# Editing a nanobody against a DUF469 family protein

A loop phenylalanine, next to a glutamate, was the landmark of this site on a DUF469 family protein from an Acidobacteriota bacterium. All structures and outcomes described here were predicted by computer, and none was measured.

Target sequence: MGMVKSKLKRRLRKKFHLGEFQEFGFDVSVNFKKGNGEIQFDKFWNAFIGEIEKNGLVCGGGGDYNGWQVFVTSERKFASPTSSDKERIRIWLESCFEVENCKVGEFLDAWNDPKWNY

Starting nanobody: QVKLEESGGGLVQAGGSLRLSCAASERIPDNSIMAWFRQAPGAEREFVAVISLLTEFTYYADSVKGRFTISRDNAKVTVYLQMNNLKREDTAVYFCAVGGNSKYYDSERTYAYWGQGTQVTVSS

Structure prediction before any mutation:
Amino acid sequence: MGMVKSKLKRRLRKKFHLGEFQEFGFDVSVNFKKGNGEIQFDKFWNAFIGEIEKNGLVCGGGGDYNGWQVFVTSERKFASPTSSDKERIRIWLESCFEVENCKVGEFLDAWNDPKWNY
Amino acid sequence: QVKLEESGGGLVQAGGSLRLSCAASERIPDNSIMAWFRQAPGAEREFVAVISLLTEFTYYADSVKGRFTISRDNAKVTVYLQMNNLKREDTAVYFCAVGGNSKYYDSERTYAYWGQGTQVTVSS
């Protein structure tokens, strides 16, 4: 999009997820304690997805038994996770003894951030 | 309110094996962890092993890695500690404990319910 956001009609702002139709998300990276196999990774992944969905969120990405990276967004159109949602996910991960460390990133535009054009 | 009952302790020769069991009186929340601690005569109670009831992820004290295995029965809330290649320094009262999932899995404070303990004695 090369046009200035304030000049676009509402229909185009909605189509391109600009202005009031922006959707934000945040990255989550997790590293696991060593000594557990691939089956334990799958169980932890399912538990994490359950926690994400319980809070009205969705995520995409992947990894393996060494760790993962995902991008978390709201399940609702034209909505974004809140700071409270981000903090809940951080606390949940930090309370799990399975986790060696985790990083929760800053909010990024899920559609238009330059990161997606790499 | 949750009662934990350990069993399987006893006298065993060095190099031998024992299997401890810990049975809970009622179902424990899935996001819980269960652990074994032990206390040798004159010593403070120390962490041995932990298992997540949700993921079955396990972790061990360095002194028992490779010799002890913690596991559970999916149909019942029973946790086991298989102890192989036992040494004299493994002599202790072994306690089962349950608490919420926590990065402080090796702290006694993490665990809300404790069993009475079962004696393990390793002889030469």

Residues are numbered sequentially along each chain, without an antibody numbering scheme. The ring of target Phe97 initially met binder Ile33 from CDR1, Val50, Ser52, Phe57 and Tyr59 from CDR2, and Tyr105 from CDR3. Target Glu98 formed hydrogen bonds with binder Ser52, Thr55 and Asn101. Each candidate was made from, and compared with, the parent sequence, meaning the best design up to that point.

## T58A

Alanine at binder position 58, in CDR2, left predicted affinity essentially unchanged, and the parent sequence stayed. Thr58 had made a backbone hydrogen bond to target Asn36, whereas alanine held no lasting contact, suggesting that this link contributed little.

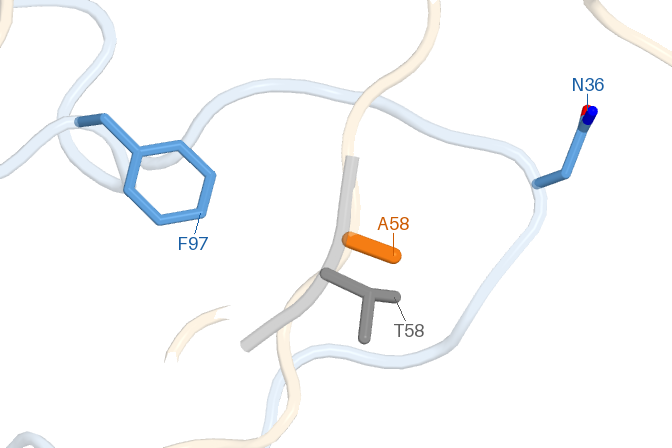
T58A is shown with Asn36 and Phe97, with the old side chain gray, the new one orange and target residues blue. Each close-up shows one of several predicted models, with close polar atoms joined by dashes; the text counts only contacts that most of the models share.

## T58V

Valine at the same position was predicted to be tolerated, but was not adopted. It replaced the hydrogen bond with simple contact against target Asn36. Binder Leu54 traded target Ala47 for Lys43 and Phe44, and binder Phe57 reached target Lys34, all without net benefit.

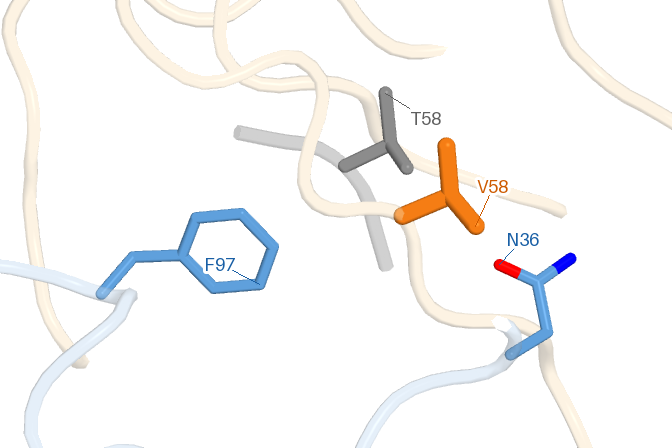
T58V is shown with target Asn36 and Phe97.

## S52N

Predicted affinity rose with S52N in CDR2, and this candidate became the parent sequence. Like serine, asparagine touched target Phe97 and hydrogen-bonded to Glu98, but it also rested against the glutamate. The longer amide probably filled this polar spot better, although binder Leu54 lost its contact with target Ala47.

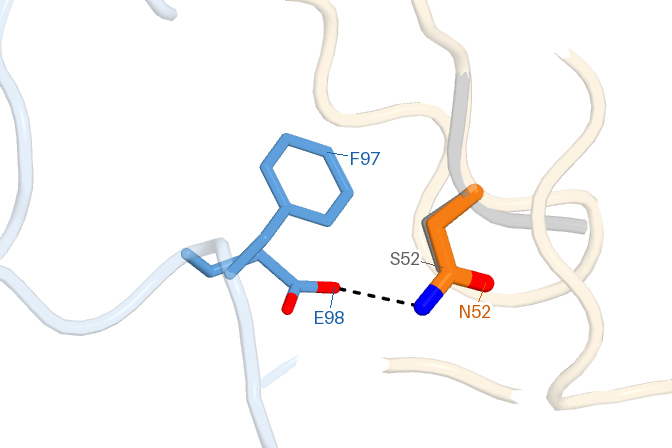
S52N is shown with target Phe97 and Glu98.

## Y59W

The Y59W candidate was predicted to bind more tightly, and the edit was carried forward. Both rings at this CDR2 position lay against target Lys33 and Phe97. With the partners unchanged, the contacts alone did not explain the gain, though the broader indole may have covered them better.

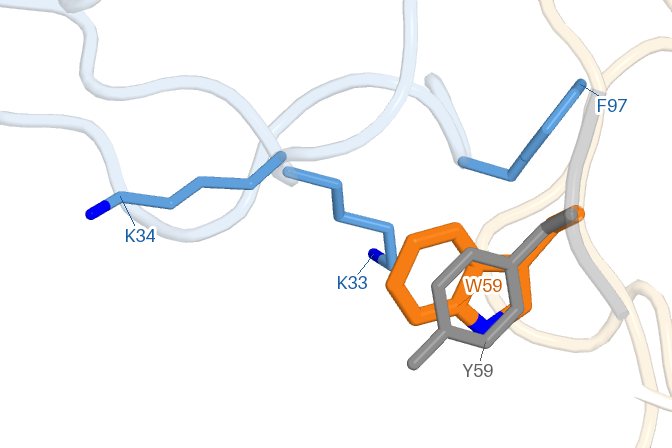
Y59W is shown with target Lys33, Lys34 and Phe97.

## Y105L

Leucine in place of CDR3 Tyr105 made little difference to predicted binding, so tyrosine remained. Leucine still met target Phe97, although binder Lys103 lost its backbone hydrogen bond to target Ser95. A sizeable nonpolar side chain apparently sufficed without a ring.

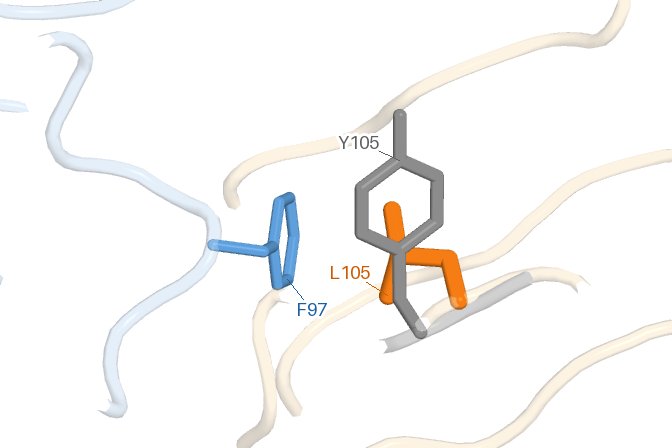
Y105L is shown with target Phe97.

## F57Y

Predicted affinity fell sharply with F57Y, which was rejected. In the parent sequence, this CDR2 phenylalanine touched target Asn36, Gln40, Phe97 and Glu98. Tyrosine kept those neighbors and added Phe41 and Phe44. More contact need not help: burying a hydroxyl among aromatic rings may have cost it water without supplying a hydrogen-bond partner.

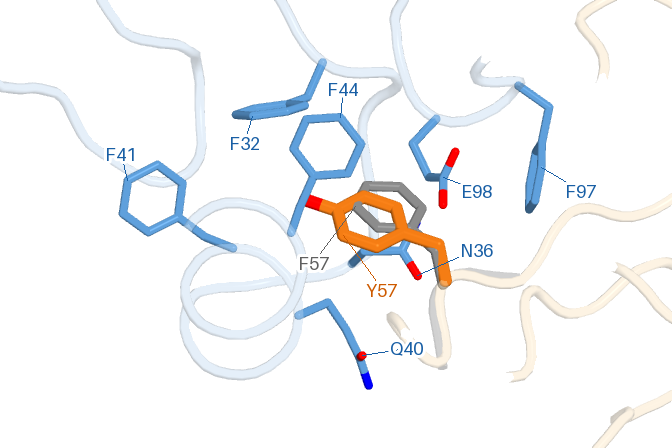
F57Y is shown with target residues including Asn36, Gln40, Phe41, Phe44, Phe97 and Glu98.

## N101L

Predicted binding was weaker with N101L in CDR3, and the edit was dropped. Asn101 had touched target Cys96 while hydrogen-bonding to the Phe97 backbone and to Glu98. Leucine only grazed target Trp92 and Ser95. Its side chain cannot form hydrogen bonds, which likely accounted for the loss.

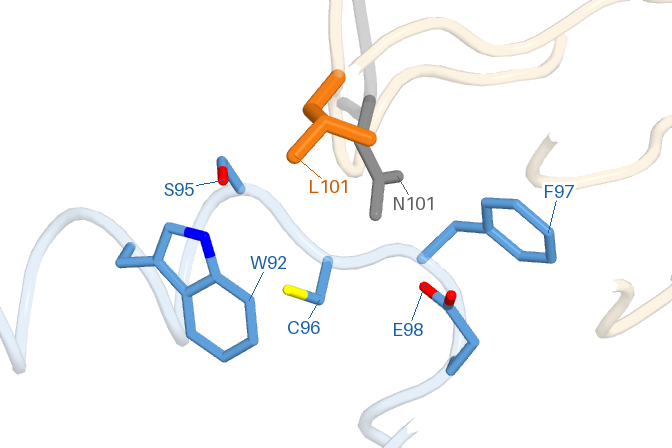
N101L is shown with target Trp92, Ser95, Cys96, Phe97 and Glu98.

## T55W

T55W, in CDR2, was predicted to be severely damaging and was discarded. Threonine had nestled against target Lys43 and Phe44 and hydrogen-bonded to Glu98. Tryptophan retained all of this and added contact with Ala47 and Glu98. No lost interaction explained the result, but the bulky ring may have crowded a spot suited to something small.

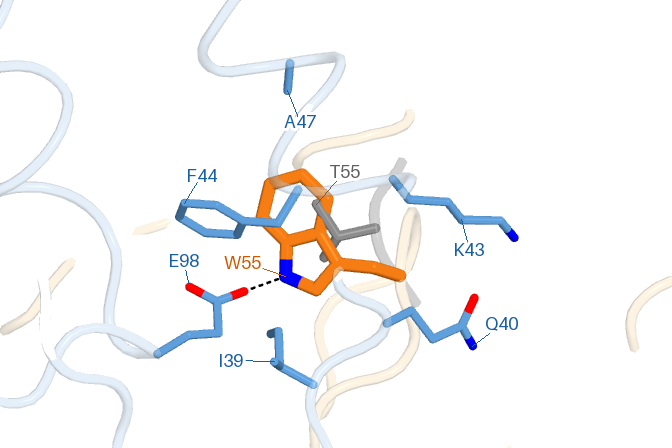
T55W is shown with target residues including Lys43, Phe44, Ala47 and Glu98.

## N31D

N31D, in CDR1, was predicted to be advantageous and joined S52N and Y59W in the parent sequence. Asn31 had only brushed target Trp92, and aspartate made no persistent target contact, so direct interactions did not explain the gain. An effect on loop shape or overall charge was possible. In the new parent sequence, binder Phe57 also reached target Phe32, Phe41 and Phe44.

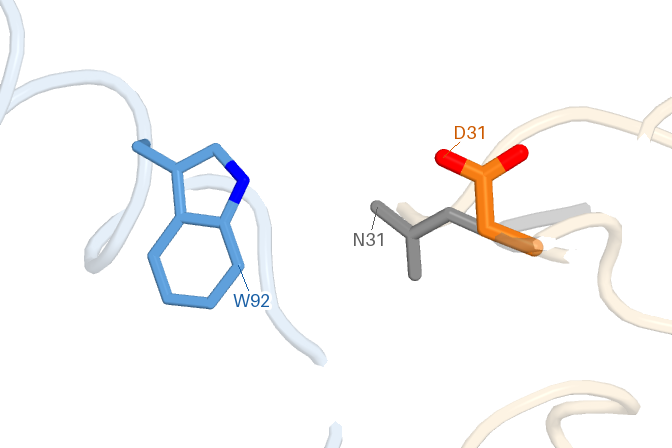
N31D is shown with target Trp92.

## F57L

Predicted affinity was far lower with F57L, and phenylalanine stayed. The ring had sat among target Phe32, Phe41, Phe44 and Phe97, also touching Asn36, Gln40 and Glu98. With leucine, the nanobody could not be placed reliably. Together with F57Y, this suggested a pocket that needed a flat ring without a polar tip.

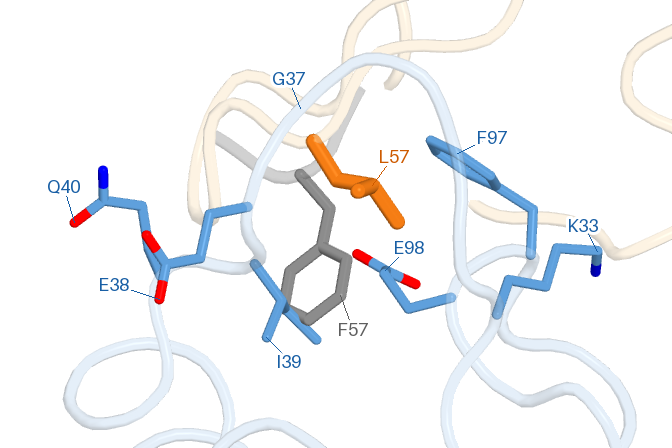
F57L is shown with target residues including Lys33, Gln40, Phe97 and Glu98.

## S102L

The S102L candidate was predicted to bind much more weakly and was set aside. Ser102, in CDR3, had shared a backbone-to-backbone hydrogen bond with target Ser95, whereas the leucine variant yielded no trustworthy binding arrangement. Leucine has the same backbone groups, so its bulk may have prevented the close approach.

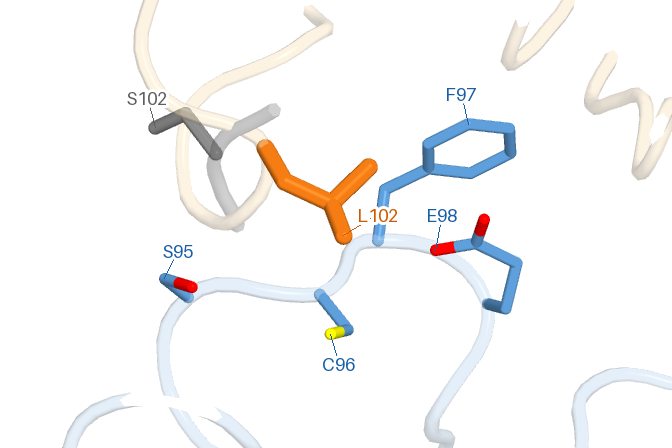
S102L, laid onto the parent sequence's pose, is shown with target Ser95, Cys96, Phe97 and Glu98.

## I33K

Lysine at binder position 33, in CDR1, lowered predicted affinity greatly and was not kept. Isoleucine had pressed against target Phe97, which lysine scarcely reached. Binder Thr55 also lost target Lys43, and binder Phe57 lost target Phe32 and Gln40. A flexible, charged side chain at this nonpolar contact seemed to unsettle the wider interface.

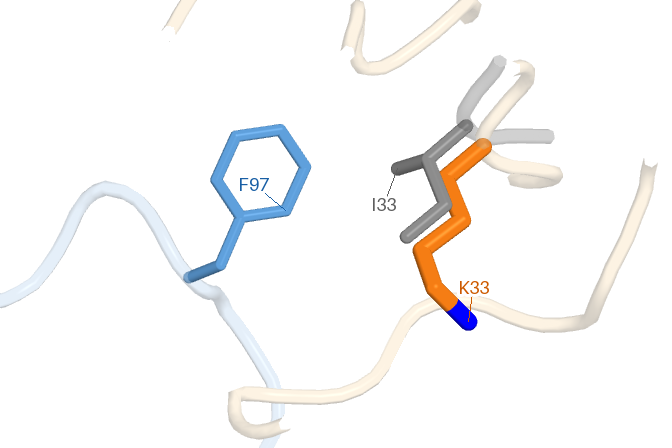
I33K is shown with target Phe97.

## K103R

Predicted affinity held about level with K103R in CDR3, so the parent sequence stood. Both residues bonded to target Ser95 backbone to backbone, which probably explained why exchanging one long, positive side chain for another mattered little.

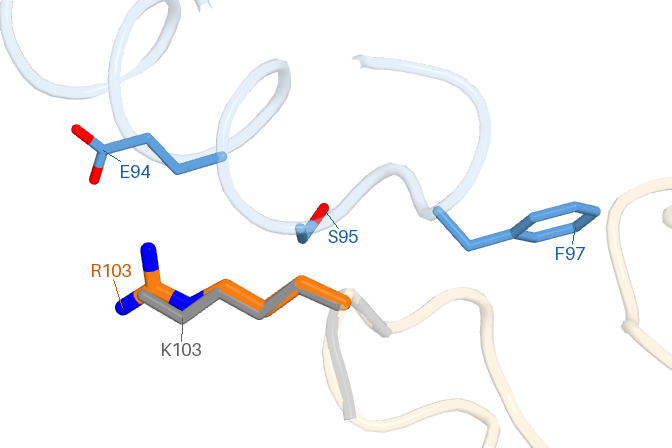
K103R is shown with target Glu94, Ser95 and Phe97.

## Y105S

Predicted binding was much weaker with Y105S, which was rejected. By now, binder Tyr105 touched both target Lys33 and Phe97, while serine met only Phe97. Leucine had been tolerated earlier with Phe97 as its sole partner, so the likelier cause was the loss of nonpolar bulk over that ring.

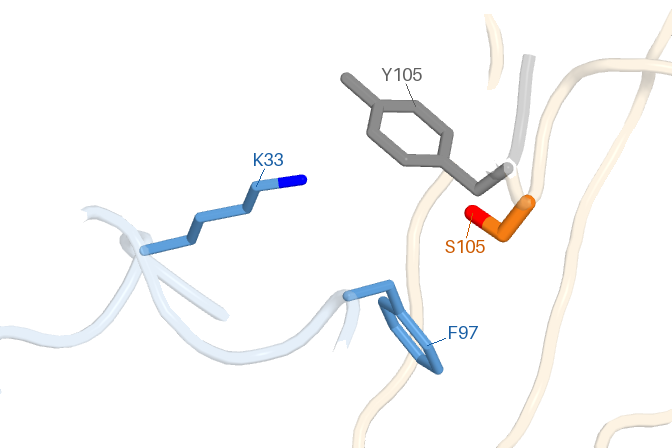
Y105S is shown with target Lys33 and Phe97.

## T55E

With T55E, predicted affinity fell steeply, and threonine was retained. Binder Thr55 had touched target Lys43 and Phe44 and bonded to Glu98, but the glutamate variant had no dependable placement. A longer, negative side chain may have been repelled by Glu98 despite the nearby lysine.

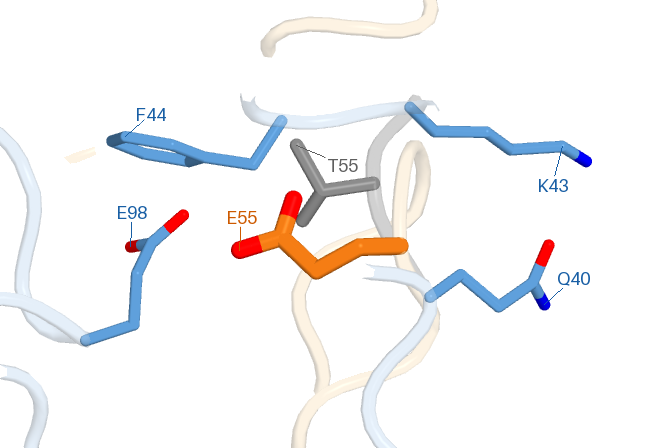
T55E is shown with target Gln40, Lys43, Phe44 and Glu98.

## L54P

L54P, in CDR2, was predicted to be highly damaging and went no further. Leucine had only skimmed target Lys43 and Ala47. Proline kept a faint contact with Lys43, and binder Phe57 lost target Phe32. Since leucine made so little contact, proline's constrained backbone may have distorted the loop carrying Thr55 and Phe57.

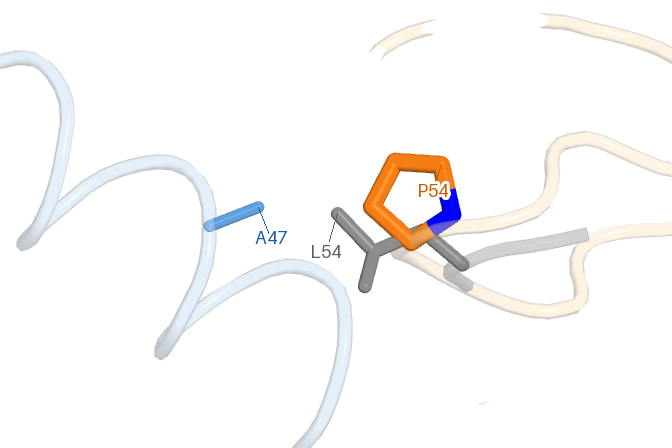
L54P is shown with target Ala47.

## T55S

Predicted affinity was lower with T55S, and the parent sequence stayed. Serine at this binder position preserved the hydrogen bond to target Glu98 and contact with Phe44, but lost Lys43. Threonine's methyl group apparently supplied useful packing, although removing it cost less than introducing tryptophan or glutamate.

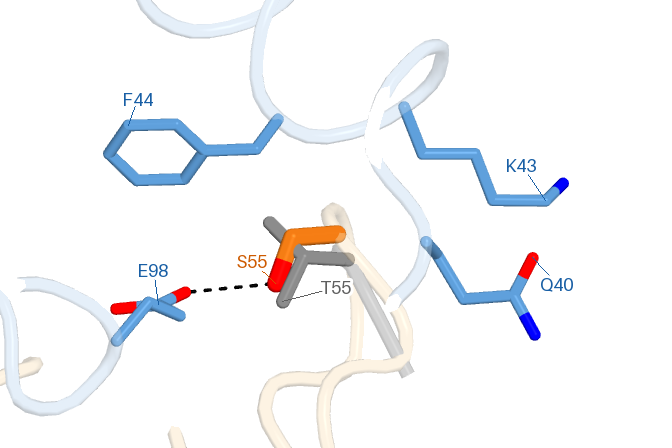
T55S is shown with target Gln40, Lys43, Phe44 and Glu98.

## W59I

W59I was predicted to be tolerated, without displacing the parent sequence. Isoleucine met target Lys33 and Phe97 just as binder Trp59 had. The earlier gain over tyrosine therefore may have reflected nonpolar character more than ring size.

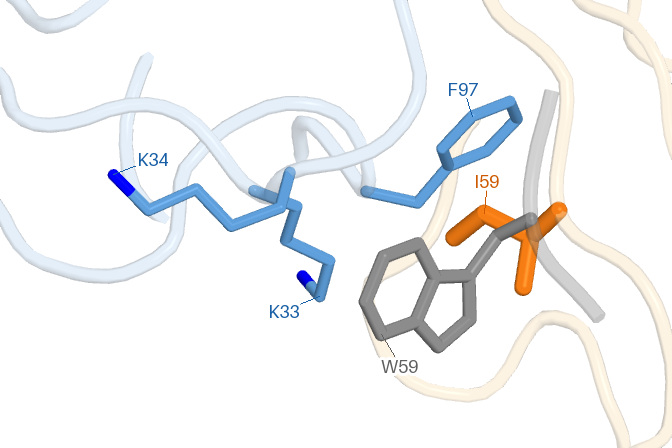
W59I is shown with target Lys33, Lys34 and Phe97.

## The resulting nanobody

The best design carried N31D/S52N/Y59W. It was predicted to bind far more tightly than the starting nanobody, with a confidently modelled interface.

Final sequence: QVKLEESGGGLVQAGGSLRLSCAASERIPDDSIMAWFRQAPGAEREFVAVINLLTEFTWYADSVKGRFTISRDNAKVTVYLQMNNLKREDTAVYFCAVGGNSKYYDSERTYAYWGQGTQVTVSS

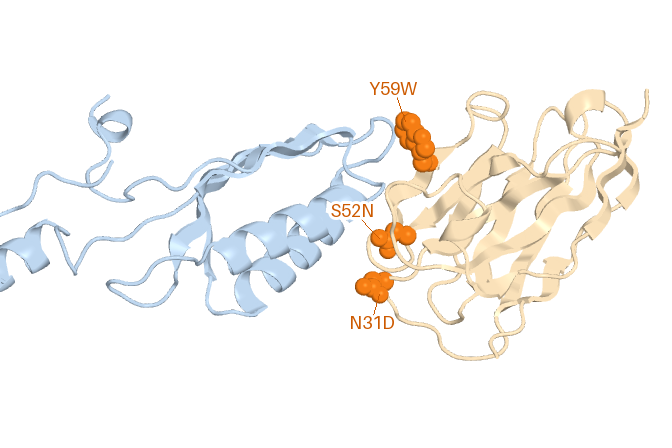
The final complex is shown with the target pale blue, the binder pale orange and side chains differing from the start as orange spheres.

## What this target wants from a binder

The predictions favored nonpolar cover around target Phe97: isoleucine at binder position 33, tryptophan or isoleucine at 59, and tyrosine or leucine at 105. Binder position 57 was best served by phenylalanine, set among the target's aromatic rings.

Around target Glu98, they favored compact, neutral hydrogen-bonding residues: binder Asn52, Thr55 and Asn101. Small Ser102 suited the backbone pairing with target Ser95, and Asp31 helped for unclear reasons. Positions 58 and 103 accepted the edits tried. Binder Val50, against target Phe97, and binder Glu56, in a salt bridge with target Lys43, went untested.

The predictions argued against charge at binder position 33, proline at 54, tyrosine or leucine at 57, leucine at 101 or 102, and serine at 105. At 55, they disfavored added bulk, negative charge and loss of the methyl group.